The target is a crAss001_48 related protein from Fusobacterium, possibly a single domain of it: MEHIKRMETELAELEERIQKAQYFLKKELSEPKFTDEIQRMELSCQIEYMINYARILKDRITYDTKKLNV

The starting binder is a 122-residue nanobody (VHH): QVQLQESGGGLVQAGGSLRLSCAASGSIDDLNSMGWYRQAPGKEREFVATIAWGGITTYADSVKGRFTISRDNAKNTVYLQMNSLKPEDTAVYYCAVSRVYYTDSADDVDYWGQGTQVTVSS

This is the structural model for those sequences.
């Protein structure tokens, strides 16, 4: 139970970071103020890894929750 | 592959309220945000509101303070509570879902609903 709540908290924090990063990258792609092309490419790659991490956390939360209810 | 079922539109007097619903089904595991766009006759489809999986919301300036988006993750359903409606809110409202977490543009949308008419009379 407590590890599921910890994962839910971690997921919420991760998803907030993903959303803020996508917003920042979208603005910088439209009108660069702080980043060059290499930095934007690296951030884009980082975001993809963060999204994959979030997907796995969702899967683990779902599985562990089902396991407790049966 | 993804089905969107919208409901809740209709006719209402200015100052009134409506609540829209959109349920997503099918291959939805990769979807990370849901939201609403609207299109008035003769205008382009415009962003209204989105909610990311974790509950973070984004609103168009024109609806802030009047509209509230929410999501029931267990039902894969998004709701739009529309209060203090104005005639300018008259449009077809489209449910939208996306693989990205942040969206304020139709270009980010992966699947669209059929649309539901909202008409606000003065």
């Amino acid at each position: 139970m407590e590890h599921i709540k910890r994962m839910e908290t971690e997921l919420a924090e991760l998803e907030e970071r993903i959303q803020k990063a996508q917003y920042f990258l979208k603005k910088e792609l439209s009108e660069p103020k702080f980043t060059d092309e290499i930095q934007r490419m690296e951030l884009s790659c980082q975001i993809e890894y963060m999204i994959n991490y979030a997907r796995i956390l969702k899967d683990r939360i779902t599985y562990d929750t089902k396991k407790l209810n049966v | 592959q993804v089905q969107l079922q919208e409901s809740g539109g209709g006719l209402v007097q200015a100052g009134g309220s409506l609540r829209l619903s959109c349920a997503a089904s099918g291959s939805i595991d990769d979807l990370n945000s849901m939201g609403w766009y609207r299109q008035a006759p003769g205008k382009e489809r415009e962003f209204v509101a989105t909610i990311a999986w974790g509950g973070i919301t984004t609103y168009a300036d024109s609806v802030k303070g009047r509209f509230t988006i929410s999501r029931d993750n267990a039902k894969n359903t998004v709701y739009l509570q529309m209060n203090s409606l104005k005639p300018e809110d008259t449009a077809v409202y489209y449910c939208a879902v996306s693989r990205v977490y942040y969206t304020d543009s139709a270009d980010d949308v992966d699947y669209w609903g059929q649309g539901t008419q909202v008409t606000v009379s003065s």

The site is helical. One stretch of the target contributes Leu11, Ala12, Glu15, Glu16, Ile18, Gln19, Gln22, Tyr23 and Lys26, and another contributes Glu48, Ile51, Ala54, Arg55 and Lys58. Numbering is sequential along each chain and follows no antibody scheme. Nothing here is measured experimentally; all structures and effects on binding are computed. Mutations are always in the binder, which at the start cannot be placed on the target with confidence.

The first mutant, Tyr101Asp in CDR3, is computed to be unfavorable relative to the starting design. It exchanges an aromatic ring for a short, charged side chain, but neither version has a reliable pose, so contacts cannot explain the difference.

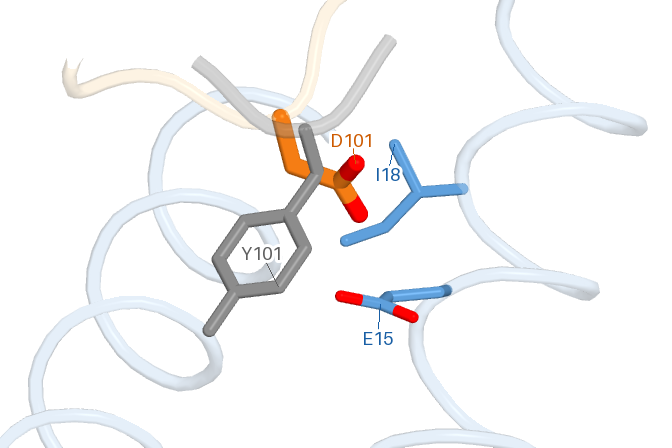
Tyr101Asp near target Glu15 and Ile18, with the old binder overlaid on the new pose, the old side chain in gray, the new one in orange and target residues in blue. Only one of the repeated predictions is pictured each time, with dashes for its possible hydrogen bonds; the text follows the consensus of the predictions, so the two can differ.

Val100Leu, also in CDR3, is expected to help and becomes the best design so far. The nanobody now adopts a well-defined pose, with Leu100 resting against target Gln22. Leucine reaches one carbon farther than valine, which may let it cover the methylene groups of the glutamine.

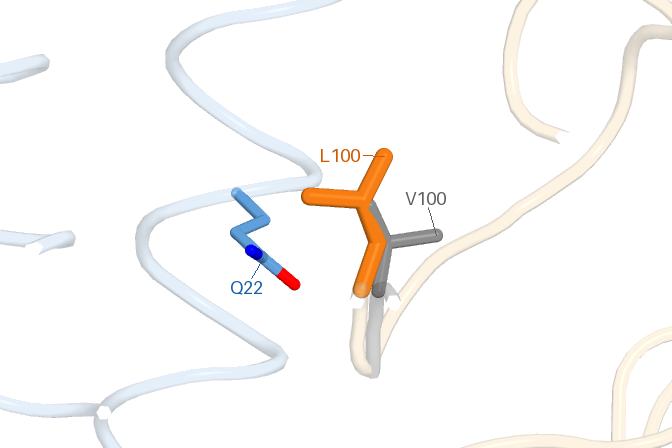
Val100Leu beside target Gln22.

Added to the Leu100 design, Ser105Asp is expected to hurt. Ser105 in CDR3 only grazes target Lys26, whereas aspartate forms a salt bridge with it, and CDR2 gains contacts with target Leu11 and Glu15. However, binder Tyr101 and Tyr102 lose hydrogen bonds to target Glu15 and Gln22, respectively, and binder Ile56 leaves target Gln19. These losses may outweigh the new charge pair.

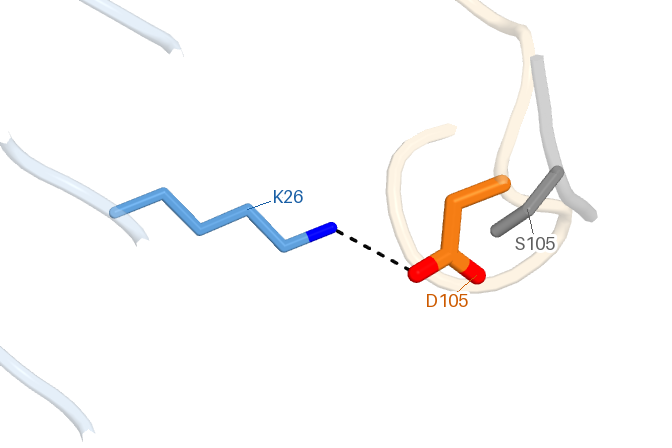
Ser105Asp and target Lys26, with the old binder overlaid on the new pose.

Asp30Ser + Gly54Met + Tyr101Leu, one mutation in each CDR, is computed to be strongly unfavorable. Beforehand, Asp30 forms a salt bridge with target Arg55, Gly54 lies at the edge of target Glu15, and Tyr101 packs against target Glu15, Ile18, Gln19 and Ile51. The mutant has no dependable pose, and the three effects cannot be separated.

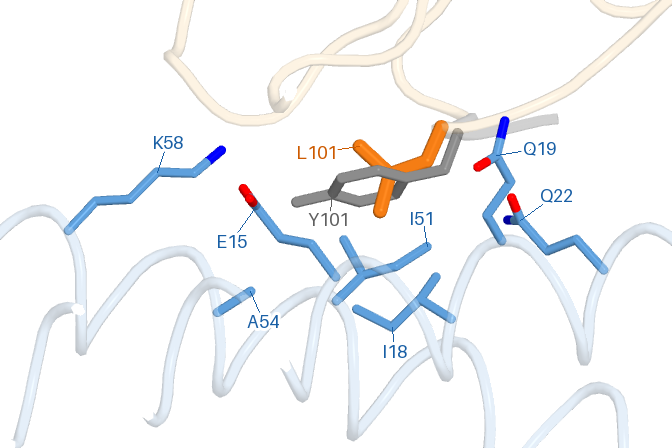
Tyr101Leu overlaid on the earlier pose, among target Glu15, Ile18, Gln19 and Ile51.

Asp108Ser in CDR3 is expected to hurt. The aspartate's salt bridge to target Lys26 disappears, and serine makes no lasting contact. Binder Asp104 also trades its bridge to that lysine for a hydrogen bond to target Tyr23, and binder Tyr101 and Tyr102 each lose a hydrogen bond, although CDR2 gains contacts. The charge pair plausibly helps hold CDR3 in position.

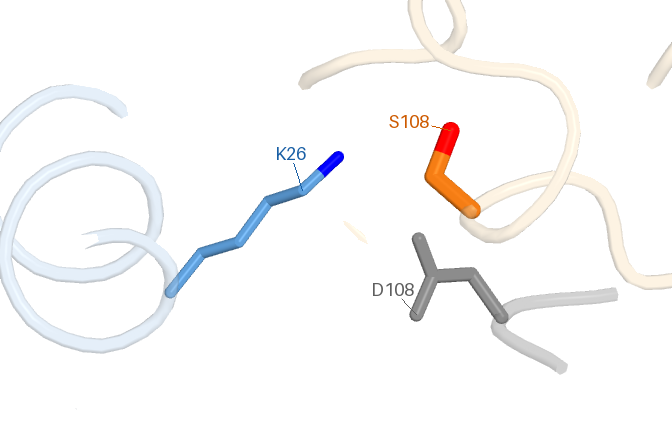
Asp108Ser beside target Lys26.

For Asp29Ser + Leu100Asn + Tyr101Phe, the computed effect is unfavorable, and the pose becomes uncertain. Asp29 in CDR1 has no stable contact to lose, but Leu100, which lies against target Gln22, turns polar, and Tyr101 gives up the hydroxyl that bonds to target Glu15. This mutant alone does not show which change matters.

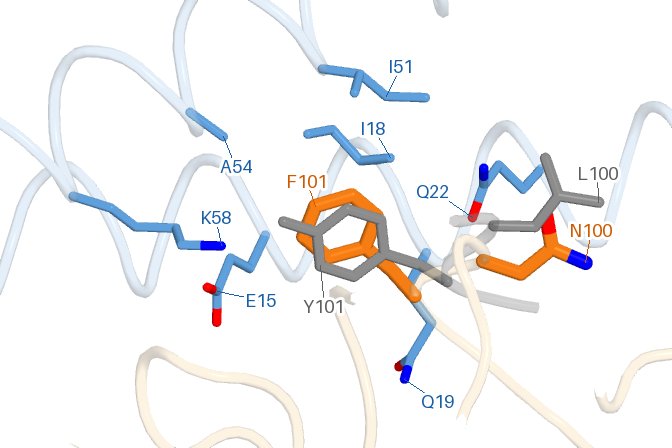
Leu100Asn and Tyr101Phe with target Glu15, Ile18, Gln22 and Ile51.

Tyr101Phe + Tyr102Trp is expected to hurt considerably. In the best design so far, Tyr102 lies along target Gln19, Tyr23 and Lys26 and makes a backbone hydrogen bond to target Gln22. Both positions stay aromatic, yet no reliable pose remains. The larger indole may fit poorly, though its effect is not isolated.

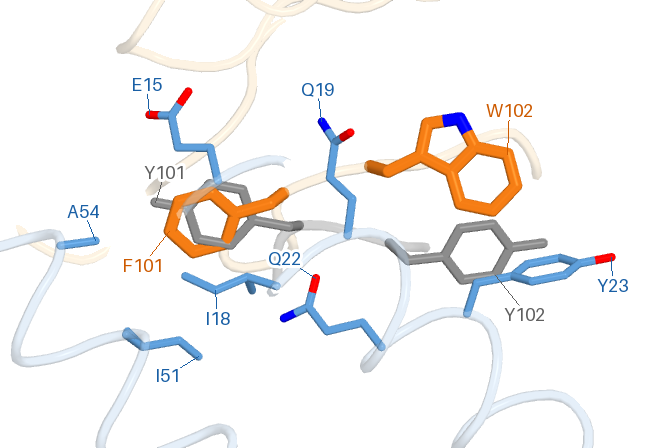
Tyr101Phe and Tyr102Trp with target Glu15, Ile18, Gln19, Gln22 and Tyr23.

In CDR2, Trp53Lys is computed to be unfavorable. The tryptophan only brushes target Glu15 and Lys58, but the mutant cannot be placed confidently. Such light contacts explain little; loss of the ring's bulk and repulsion from target Lys58 are both possible causes.

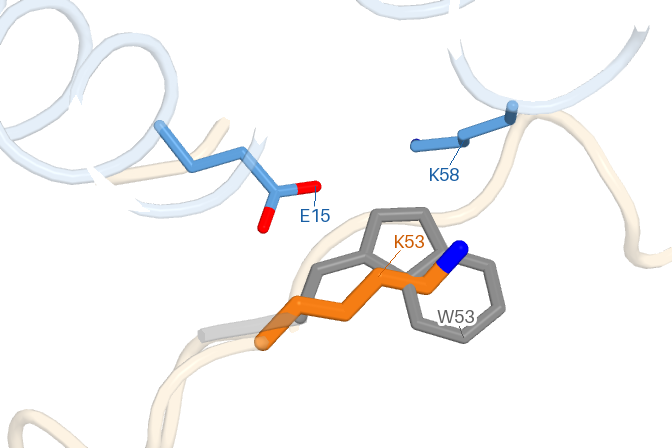
Trp53Lys near target Glu15 and Lys58.

On its own, Tyr101Phe is computed to be favorable, and it is carried forward with Leu100. The residue loses its side-chain hydrogen bond to target Glu15 and a backbone one to target Gln19. It still packs against target Glu15, Ile18, Gln19 and Ile51 and adds target Ala54, while binder Trp53 reaches target Leu11. This partly nonpolar patch seems to suit a ring without a hydroxyl. The earlier setbacks involving Phe101 therefore probably arise from the accompanying mutations.

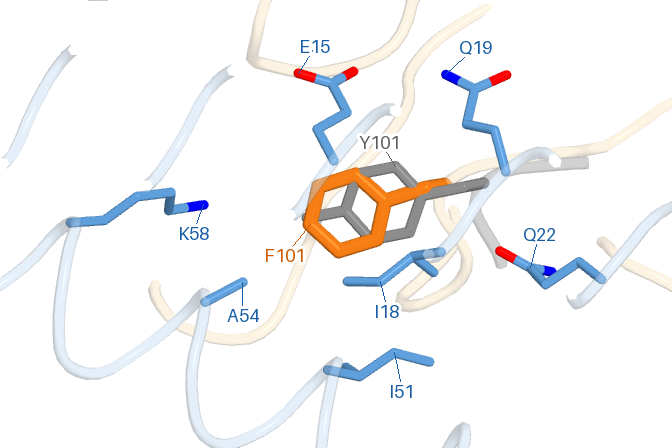
Tyr101Phe among target Glu15, Ile18, Gln19, Ile51 and Ala54.

Gly54Asn + Leu100Gln + Asp108Gln is expected to hurt badly, and leaves no well-defined pose. The original residues supply a backbone hydrogen bond to target Glu15, packing against target Gln22 and a salt bridge to target Lys26, respectively. Neutral amides reproduce neither glycine's compactness, leucine's nonpolar surface nor aspartate's charge, so any of the three could contribute.

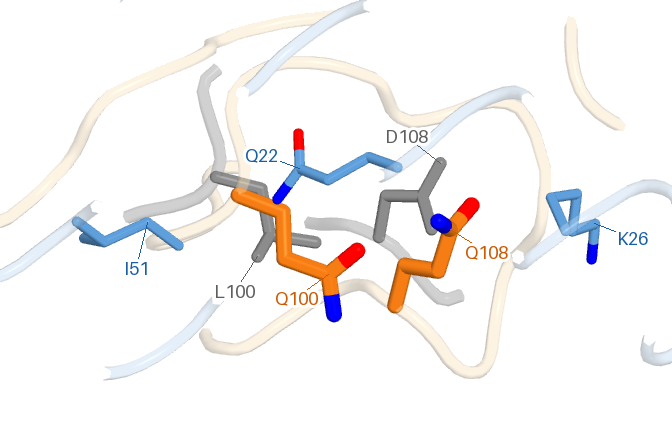
Leu100Gln and Asp108Gln with target Gln22, Lys26 and Ile51.

The computed effect of Gly55Ser + Tyr102Leu is strongly unfavorable, with the pose again unresolved. Gly55 in CDR2 makes only marginal contact with target Glu15, whereas Tyr102 spans target Gln19, Gln22, Tyr23 and Lys26. Leucine may be unable to replace that broad, flat ring, but the loss of a flexible glycine could also matter.

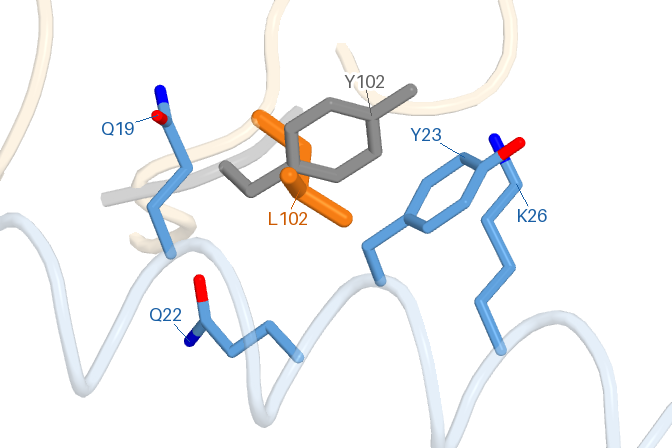
Tyr102Leu with target Gln19, Gln22, Tyr23 and Lys26.

Asp29Ser + Ile56Ser is expected to help, and both mutations enter the best design so far. Residue 29 stays at the fringe of target Arg55 and Lys58. In CDR2, the packing of Ile56 against target Glu15 and Gln19 gives way to a serine hydrogen bond to Gln19, and binder Phe101 stops packing against that glutamine. The benefit could come from the new bond or from removing a charge in CDR1.

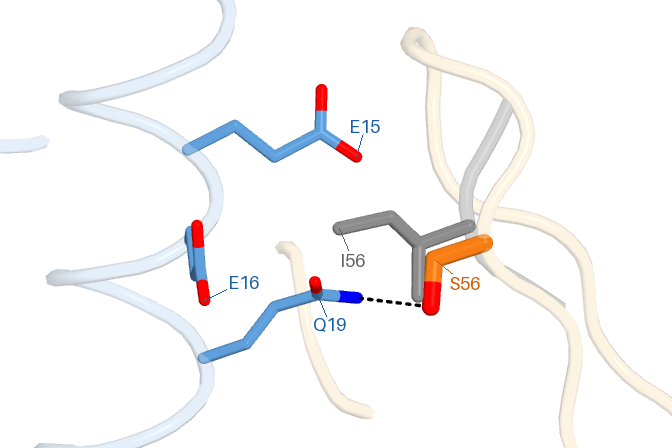
Ile56Ser beside target Glu15, Glu16 and Gln19.

Leu31Arg + Arg99Tyr + Phe101Glu is computed to be highly unfavorable. Before the change, Leu31 in CDR1 makes a backbone hydrogen bond to target Lys58, Arg99 in CDR3 pairs with target Glu48, and Phe101 sits against target Glu15, Ile18, Ile51 and Ala54. Afterward there is no trustworthy pose. Removing a salt bridge and putting a carboxylate near acidic and nonpolar residues are both plausible causes.

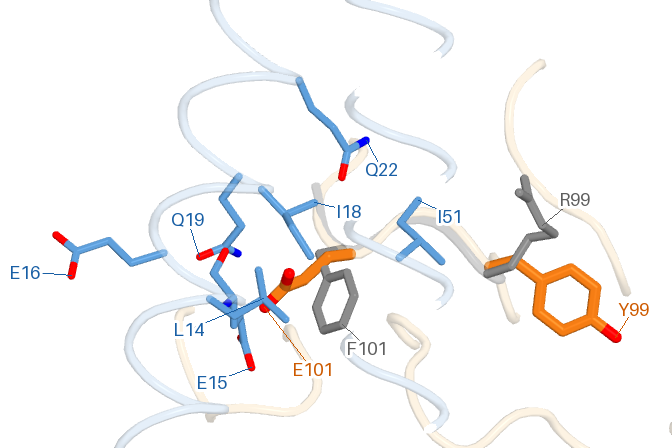
Arg99Tyr and Phe101Glu overlaid on the earlier pose, with target Glu15, Ile18, Gln22 and Ile51.

Leu100Ala is expected to hurt substantially. Alanine hardly reaches target Gln22, against which leucine packs. Binder Arg99 also loses its salt bridge to target Glu48, and binder Tyr102 its packing against target Gln22 and Lys26, suggesting that leucine supports its neighbors in the loop.

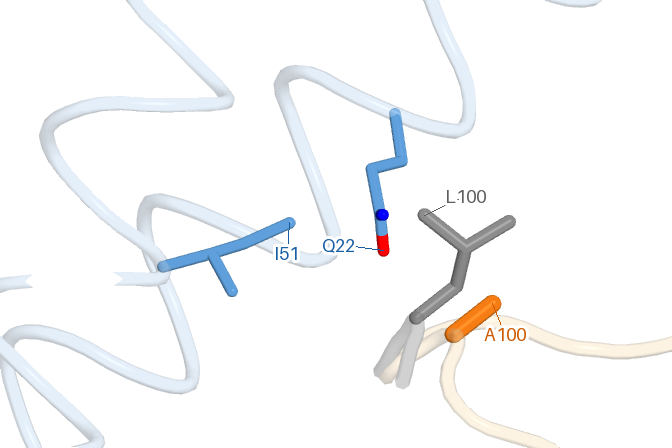
Leu100Ala near target Gln22 and Ile51.

At the same position, Leu100Met is computed to be strongly unfavorable. Methionine packs against target Gln22 as leucine does, so the contacts do not account for the result. Taken with valine and alanine, it suggests that leucine's particular length and branching matter beyond hydrophobicity alone.

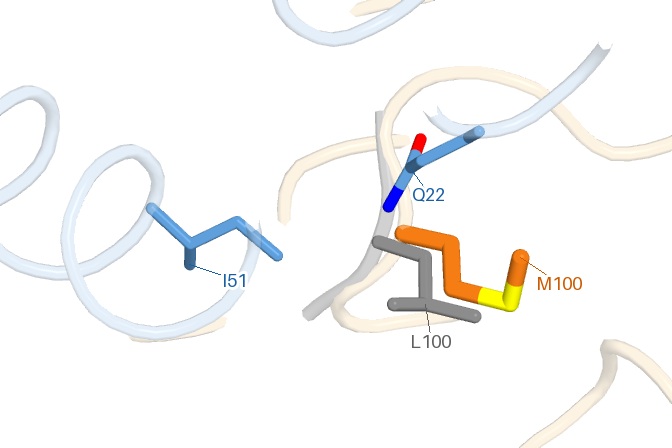
Leu100Met near target Gln22 and Ile51.

The reversion Phe101Tyr is expected to hurt markedly. Tyrosine gains hydrogen bonds to target Glu15 and Lys58 and packing against target Gln19, but loses the contact with target Ala54 and the backbone bond to Gln19. Binder Tyr102 also stops packing against target Gln22. The new bonds may not repay the cost of taking a hydroxyl out of water and accommodating it here.

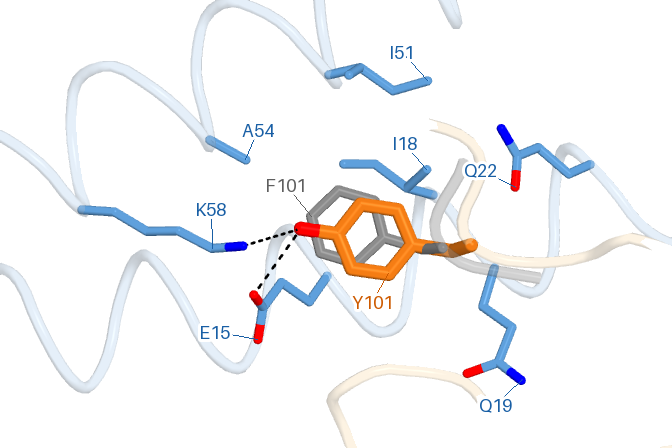
Phe101Tyr among target Glu15, Ile18, Ile51, Ala54 and Lys58.

Ala52Gly + Gly54Ala + Ser56Ile, all in CDR2, is computed to be favorable and becomes the best design so far. Residue 52 still only skims target Glu15 and Gln19. Binder Ala54 keeps the backbone hydrogen bond to target Glu15 and adds packing against target Ala12 and Glu15, while Ile56 replaces serine's hydrogen bond with packing against target Glu15, Glu16 and Gln19.

Elsewhere in the binder, Trp53 gains a backbone bond to target Glu15, Phe101 again packs against target Gln19, and Tyr102 loses its packing against target Lys26. A closer fit of CDR2 to the helix is a reasonable explanation, but no single mutation can be credited.

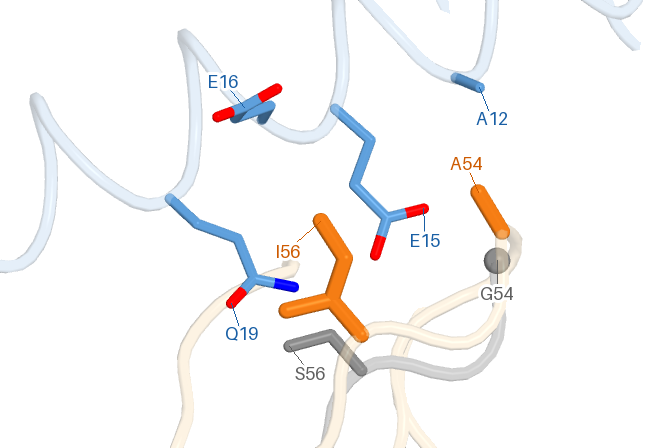
Gly54Ala and Ser56Ile with target Ala12, Glu15, Glu16 and Gln19.

Repeated with the new CDR2, Phe101Tyr is computed to be strongly unfavorable. The hydroxyl now forms no hydrogen bond with the target, and the residue again loses its contact with target Ala54 and its backbone bond to target Gln19. Binder Ala54 picks up target Leu11, but binder Arg99 loses its salt bridge, and binder Ile56 and Tyr102 lose some packing. The predicted preference for phenylalanine thus holds in three backgrounds.

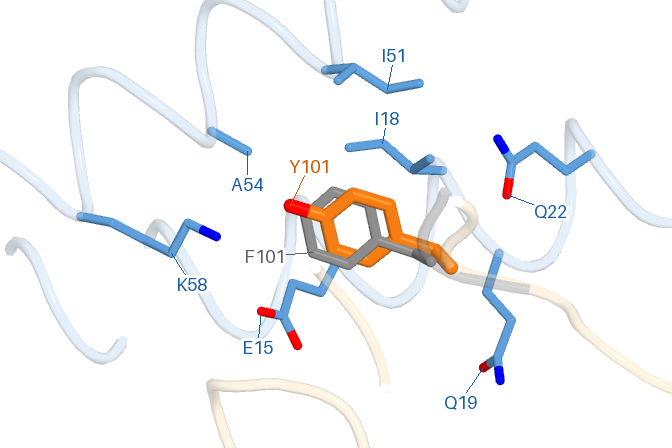
Phe101Tyr with target Glu15, Gln19, Gln22, Ile51 and Ala54.

The best design overall carries Asp29Ser + Ala52Gly + Gly54Ala + Val100Leu + Tyr101Phe, with the original Ile56 restored. It is computed to be far more favorable than the start, and its interface is predicted with confidence.

Its sequence is: QVQLQESGGGLVQAGGSLRLSCAASGSISDLNSMGWYRQAPGKEREFVATIGWAGITTYADSVKGRFTISRDNAKNTVYLQMNSLKPEDTAVYYCAVSRLFYTDSADDVDYWGQGTQVTVSS

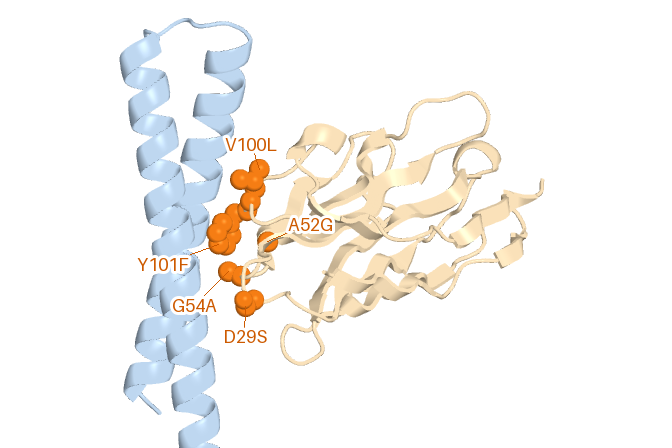
The final complex, with the target in pale blue, the binder in pale orange and side chains that differ from the start as orange spheres.

Against this target, the predictions favor a closely fitted CDR3 core: leucine at 100 against target Gln22, phenylalanine at 101 against target Glu15, Ile18, Gln19, Ile51 and Ala54, and tyrosine at 102 along target Gln19, Gln22 and Tyr23. Backbone hydrogen bonds tie this core to the two glutamines. Complementary charges flank it, with binder Arg99 pairing with target Glu48, and binder Asp104 and Asp108 with target Lys26. In CDR2 they favor Trp53 against target Leu11 and Lys58 and, as a set, Gly52, Ala54 and Ile56 around target Glu15. Binder Leu31 and Asn32 add hydrogen bonds to target Lys58.

The predictions disfavor valine, alanine or methionine at binder position 100, a hydroxyl or an acid at 101, lysine at 53, an extra acid at 105 and loss of the acid at 108. Replacing Tyr102 or Arg99 also fares poorly, though it is tested only alongside other mutations. An added hydrogen bond or salt bridge is not enough to improve predicted binding when it comes at the expense of the surrounding fit.